Scientist: A helical glutamate on our target, bacterial holo-[acyl-carrier-protein] synthase, sits against a loop of the nanobody binder. Numbering runs sequentially along each chain, not by an antibody scheme.

The target is: MIKGIGIDIIEIDRIGQAISKNNGFMDRIFTLNEQRLFEEKNNIMETIAGHFAAKEATAKALGTGIRNMKWKDIEILKDSLGKPYVELHNNAKTLADSMHIEQILISISHNKSNAVAQAIAI

The starting binder is: QLQLVESGGGLVQPGGSLRLSCAASGFTFSSYWMAWVRQPHGKGLEYIAQIALLGSKALYSDSVKGRFTISRDNAKNTLYLQMNSLKPEDTAMYYCAKSDPDSDNGYAYKGQGTQVTVSS

Predicted structure:
């Protein structure tokens, strides 16, 4: 049973601007594990924007947006095959448990200008 | 035990160059974004350069872009700032800073800094 759906699209240039205009943006938004993933991809903006869109989509699928939780509470990682997946922490995990969500599936895509992500809470 | 020790400052003529160093200890250096921050006498802090965990990306303020280059050597736990084409307005105390998501500015610094003075 689908318990929530979220989609987000973001301009990749806006992520680049957020990083340059906001001191500590990366460490406030992304976990150490996520930041290490980005380093493996030379911090290309498409990857970073895709992960940010996936966090937004996940927050929407939980029905609240990012209220009462931190961006790091929604962690977007990749398995050994490169497939993105979600790990929830702290308040995001508590919310998902209260909604009886067993899994959040995500998909990420991008072109030269935009990144889009979809999240399905089951 | 977290320590950040800046060095390499000094007096230099306009158009000159300096290379700043920051020796870091007491934390896992490669796990943090690092930054250079400057404070002109009697003024606020300006975050002028930031660099990713492994050096794959660097960001600069408009005031120094094209003139300064931030770099890091994770094997030596050292952060660097190459400053070229120095101007009198670059005169300031320079600090290195470690990313800190709990800080109001996203970075924390503890060193004494190193003075850079650009004057004829």

Colleague: That glutamate is Glu39. Every structure and effect on binding here is a computed guess, presumably a reasonable one, rather than a measurement. Each candidate is compared with the template, the best design so far.

Scientist: Binder Ser56 hydrogen-bonds to target Glu39 and Asn43 and rests against Asn42. Does binding survive Ser56→Asn intact?

Colleague: No, it is predicted to weaken, so the template stays. No reliable bound structure emerges; perhaps this spot has little room for a larger side chain.

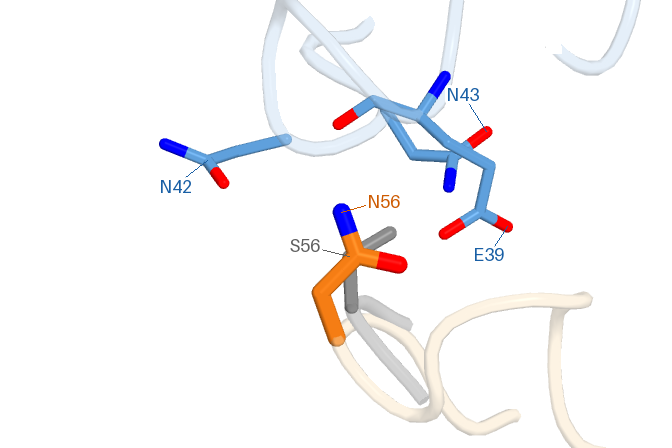
Ser56→Asn is overlaid on the template's pose, with the old side chain gray, the new one orange, and target Glu39, Asn42 and Asn43 blue. In every panel, a dashed line is a polar contact in that particular model; only those that persist from model to model count as bonds in the text.

Scientist: Binder Lys57 lies against target Asn43 and Met45. How does Lys57→Leu alter recognition?

Colleague: Predicted recognition improves greatly, making this the template. Leucine only grazes target Glu39 and Ile44, but binder Ala52 now meets Glu39, and the backbones of Gly55 and Ser56 hydrogen-bond to it. Some contacts go, including binder Tyr47's with target Asn23. Replacing a long, charged side chain near hydrophobic Ile44 may let the loop settle around Glu39.

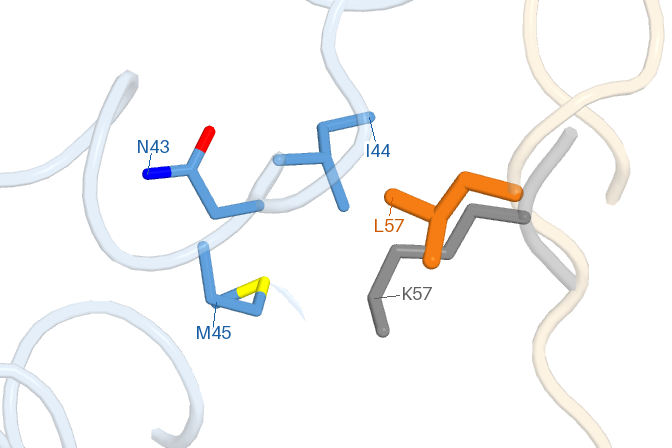
Lys57→Leu is shown with target Asn43, Ile44 and Met45.

Scientist: Binder Gln50 hydrogen-bonds to target Asn23. In which direction does Gln50→Tyr push binding?

Colleague: Sharply downward in the prediction, with no dependable placement. A rigid ring probably cannot stand in for glutamine's flexible amide.

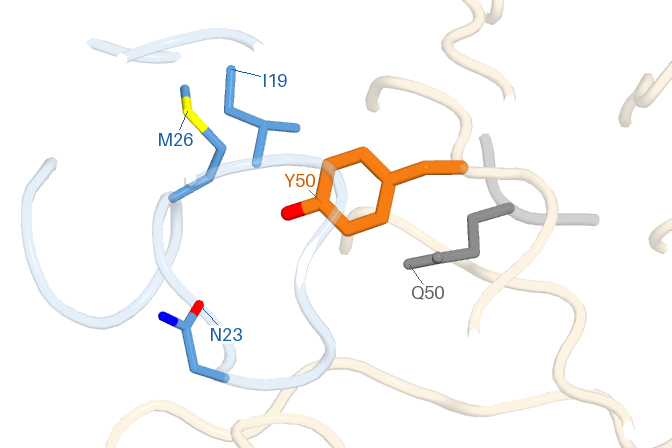
Gln50→Tyr is shown with target Ile19, Asn23 and Met26.

Scientist: Binder Trp33 leans on target Met26 and hydrogen-bonds to Gln35. Good or bad for binding: Trp33→Lys?

Colleague: Very bad, as modelled, and the complex becomes uncertain. Tryptophan offers both a broad hydrophobic face and a hydrogen-bond donor, which lysine presumably cannot match.

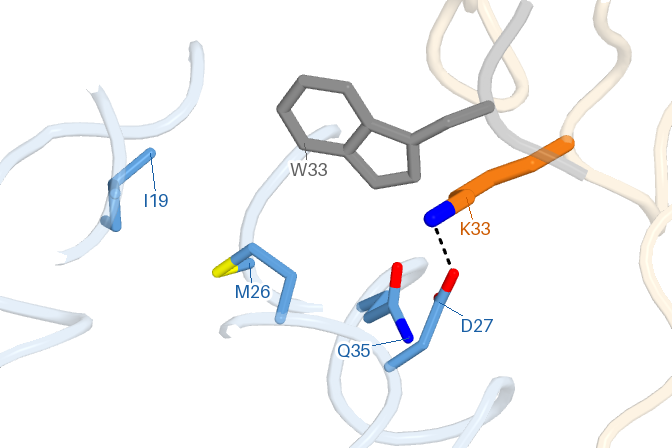
Trp33→Lys is shown with target Ile19, Met26, Asp27 and Gln35.

Scientist: Binder Ser99 hydrogen-bonds to target Asp27. Would you expect Ser99→Lys to help the binder engage?

Colleague: No, I would expect it to hinder engagement severely. No convincing complex forms despite the complementary charge, suggesting that lysine is too long here.

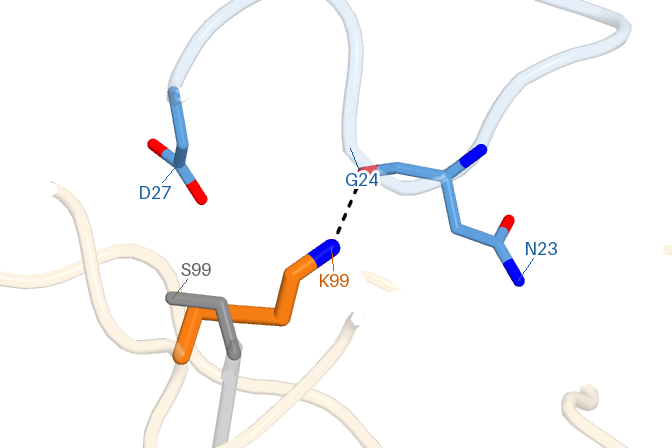
Ser99→Lys is shown with target Asn23, Gly24 and Asp27.

Scientist: Back to binder Gln50 and its bond to target Asn23. Does binding survive Gln50→Ser intact?

Colleague: No, computed binding weakens. Serine keeps no consistent target contact, probably because it is too short. Binder Pro101 gains contact with target Asp27, but binder Asn105 loses its backbone hydrogen bond to Asn23.

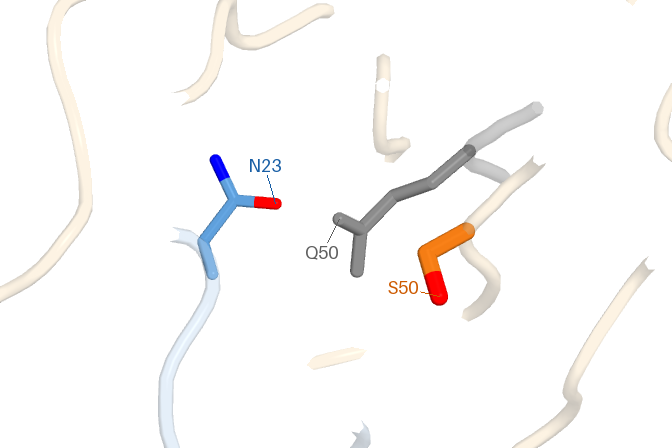
Gln50→Ser is shown with target Asn23.

Scientist: Binder Leu54 holds target Glu39 through packing and a backbone hydrogen bond, while Ser99 bonds to target Asp27. How do Leu54→Tyr and Ser99→His together alter recognition?

Colleague: Predicted recognition worsens greatly, and the binder has no trustworthy position. Either ring could crowd the interface, but their effects cannot be separated.

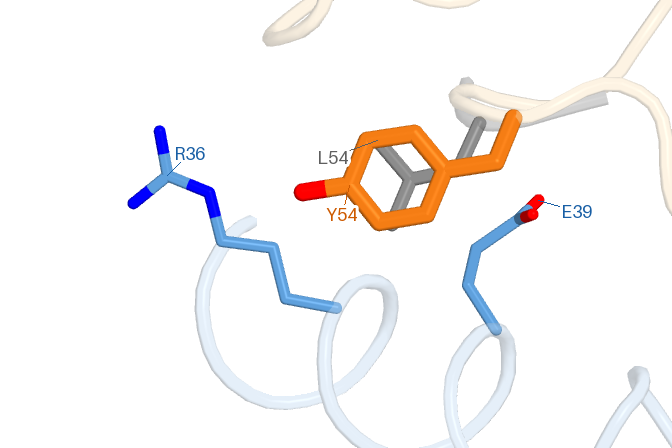
Leu54→Tyr is shown with target Arg36 and Glu39.

Scientist: Binder Trp33 meets target Met26 and Gln35, and Ser99 meets target Asp27. Which way do Trp33→Thr and Ser99→Arg push binding?

Colleague: Far downward, as computed. Arginine forms a salt bridge with Asp27, but threonine only brushes Asp27 and Gln35. Binder Ala52 and Asn105 lose their contacts, though Ser30 gains a backbone bond to target Arg36. Apparently a new salt bridge need not make a better interface.

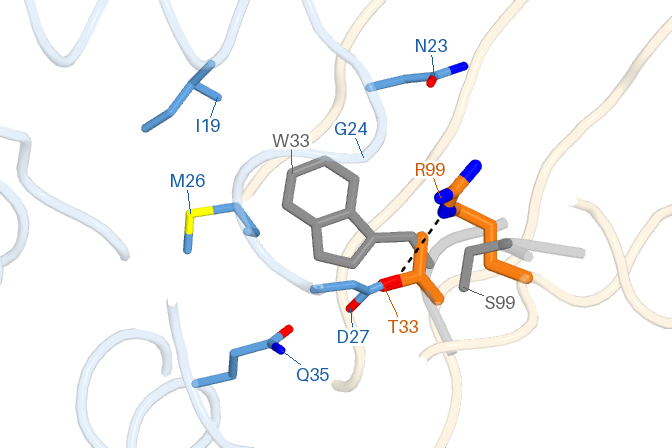
Trp33→Thr and Ser99→Arg are shown with target residues including Met26, Asp27 and Gln35.

Scientist: In the template, Ser56 nestles against target Glu39, bonding through both side chain and backbone. Good or bad for binding: Ser56→Asp?

Colleague: Very bad, by prediction, with no credible bound arrangement. Aspartate adds bulk, as asparagine does, and its negative charge probably repels Glu39.

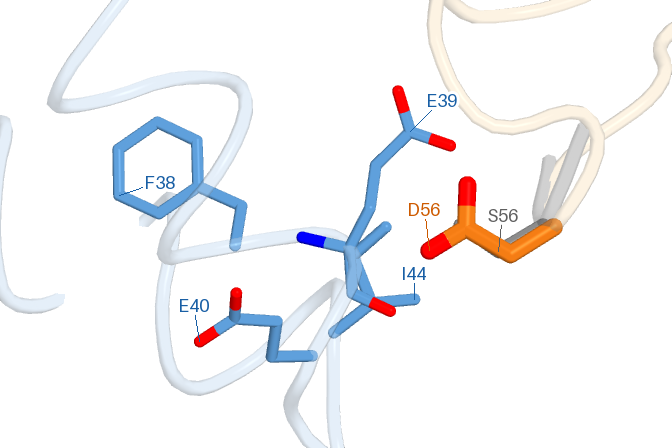
Ser56→Asp is overlaid on the template's pose beside target Phe38, Glu39, Glu40 and Ile44.

Scientist: Binder Asn105 makes a backbone hydrogen bond to target Asn23. Would you expect Asn105→Glu to help?

Colleague: Yes, it is predicted to help, and it joins Leu57 in the template. The same backbone bond persists, so the contacts do not explain the gain.

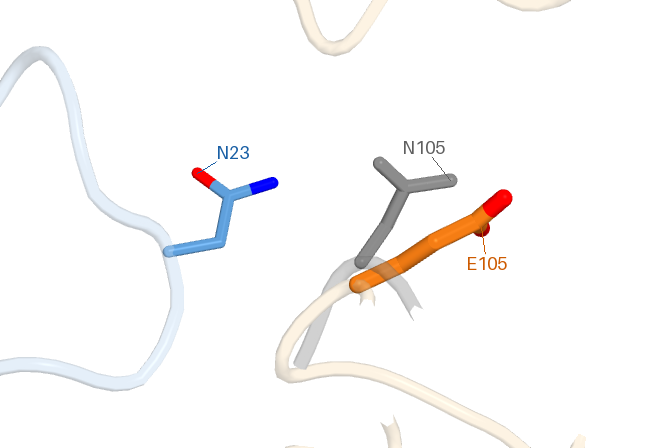
Asn105→Glu is shown with target Asn23.

Scientist: Binder Ser31 touches target Leu32 and hydrogen-bonds to Arg36, while Ser56 holds target Glu39. Does binding survive Ser31→Asp with Ser56→Ala?

Colleague: Yes, and modelled binding improves, so both enter the template. Asp31 keeps the Leu32 contact and forms a salt bridge with Arg36. Ala56 loses the hydroxyl's bond to Glu39 but retains the packing and backbone bond. The charge pair may help, and alanine seems small enough, but neither mutation can be credited alone.

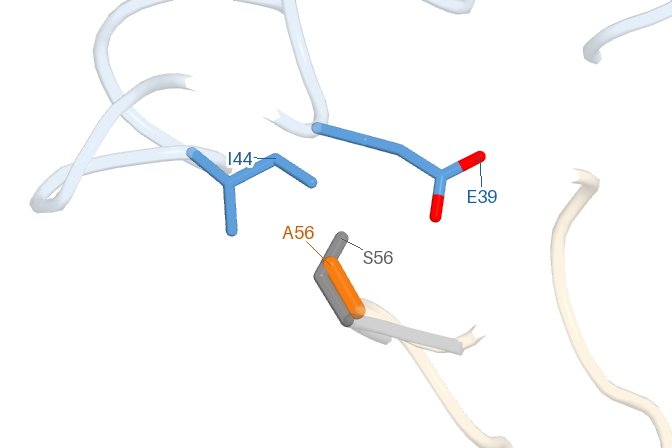
Ser56→Ala is shown with target Glu39 and Ile44.

Scientist: Binder Ala52 touches target Glu39. How does Ala52→Met alter recognition?

Colleague: Predicted recognition is about unchanged, so alanine stays. Methionine also reaches target Gln35, Phe38 and Ile44; the cost of ordering its flexible chain may offset that packing.

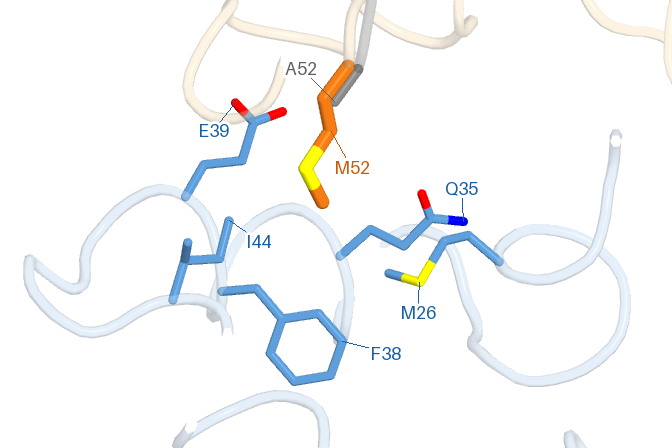
Ala52→Met is shown with target Met26, Gln35, Phe38, Glu39 and Ile44.

Scientist: Binder Trp33 still spans target Met26 and Gln35. In which direction does Trp33→Glu push binding?

Colleague: Steeply downward in the prediction, leaving the docking unresolved. Like lysine and threonine, glutamate lacks the broad ring that seems to suit Met26.

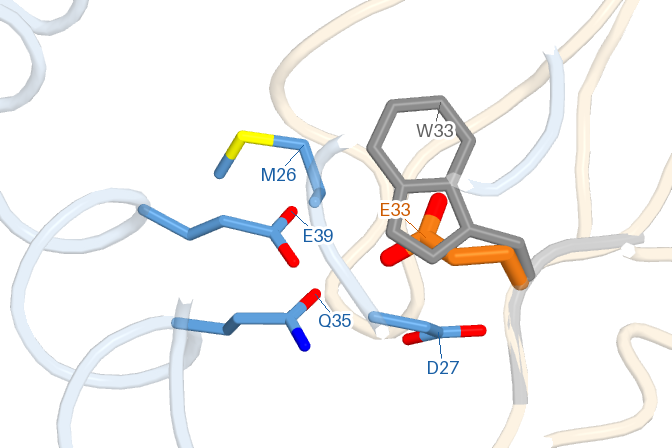
Trp33→Glu is overlaid on the template's pose beside target Met26, Asp27, Gln35 and Glu39.

Scientist: Binder Leu53 touches target Gln35 and bonds through its backbone to Glu39, while Leu59 rests on target Ile19. Good or bad for binding: Leu53→Val with Leu59→Ile?

Colleague: Roughly neither, as modelled, so the template stands. Valine keeps the backbone bond and packs against target Leu32 instead; isoleucine touches target Ile19 and Ser20. These similar hydrophobic residues seem to serve about equally well.

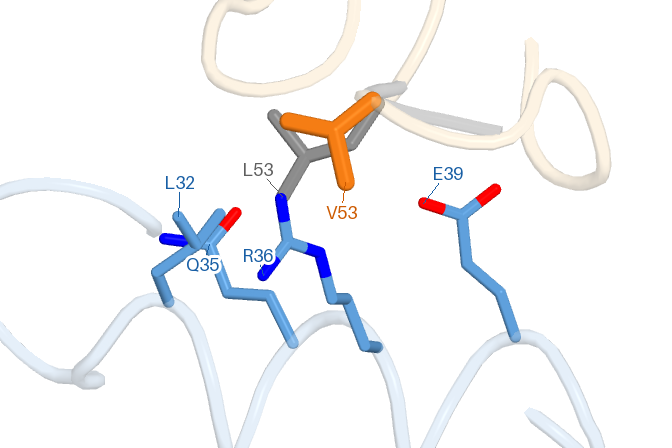
Leu53→Val is shown with target Leu32, Gln35, Arg36 and Glu39.

Scientist: Binder Asp31 touches target Leu32 and pairs with Arg36, and Tyr107 lies against target Asn23. Would you expect Asp31→Glu with Tyr107→Leu to help?

Colleague: No, this candidate is predicted to engage far worse. The Leu32 and Asn23 packing remains, but the salt bridge disappears, and binder Gln50 trades its Asn23 bond for one to the backbone of target Ile19. Glutamate's extra length or the missing ring could be responsible.

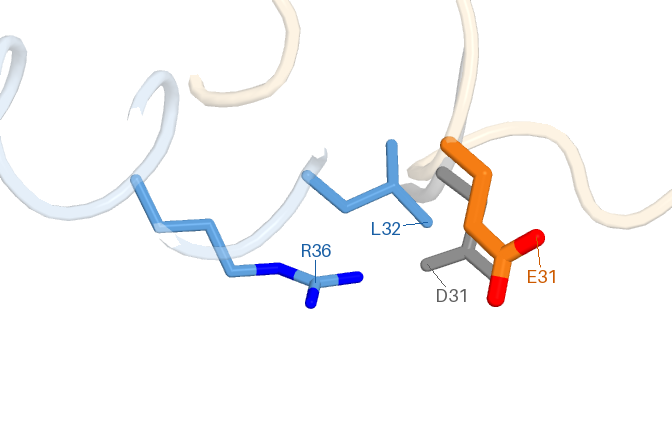
Asp31→Glu is shown with target Leu32 and Arg36.

Scientist: Which candidate ranks best overall?

Colleague: The one carrying Ser31→Asp, Ser56→Ala, Lys57→Leu and Asn105→Glu. It is predicted to bind far better than the start, with a confidently modelled interface.

Its sequence is: QLQLVESGGGLVQPGGSLRLSCAASGFTFSDYWMAWVRQPHGKGLEYIAQIALLGALALYSDSVKGRFTISRDNAKNTLYLQMNSLKPEDTAMYYCAKSDPDSDEGYAYKGQGTQVTVSS

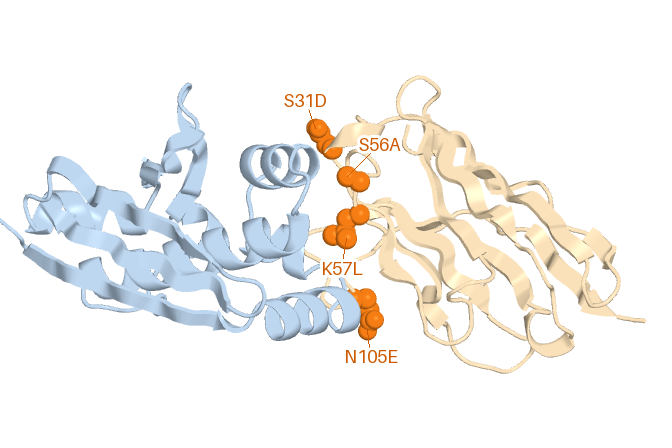
The final complex shows the target in pale blue and the binder in pale orange, with side chains that differ from the start as orange spheres.

Scientist: What does this target want from a binder?

Colleague: The predictions favor a loop whose backbone, from binder positions 53 to 56, cradles target Glu39, with a small residue at 56 and leucine at 57 beside target Ile44. They favor binder Trp33 against target Met26 and Gln35, Gln50 reaching target Asn23, and compact Ser99 at target Asp27. Binder Asp31 facing target Arg36 and Tyr107 beside Asn23 have support only from paired mutations, and Glu105 is preferred for no evident reason. Position 52 tolerates methionine, and 53 and 59 accept similar aliphatic residues.

They argue against losing the ring at 33, shortening or bulking up 50, enlarging 56 or 99, and placing a negative charge at 56 next to Glu39.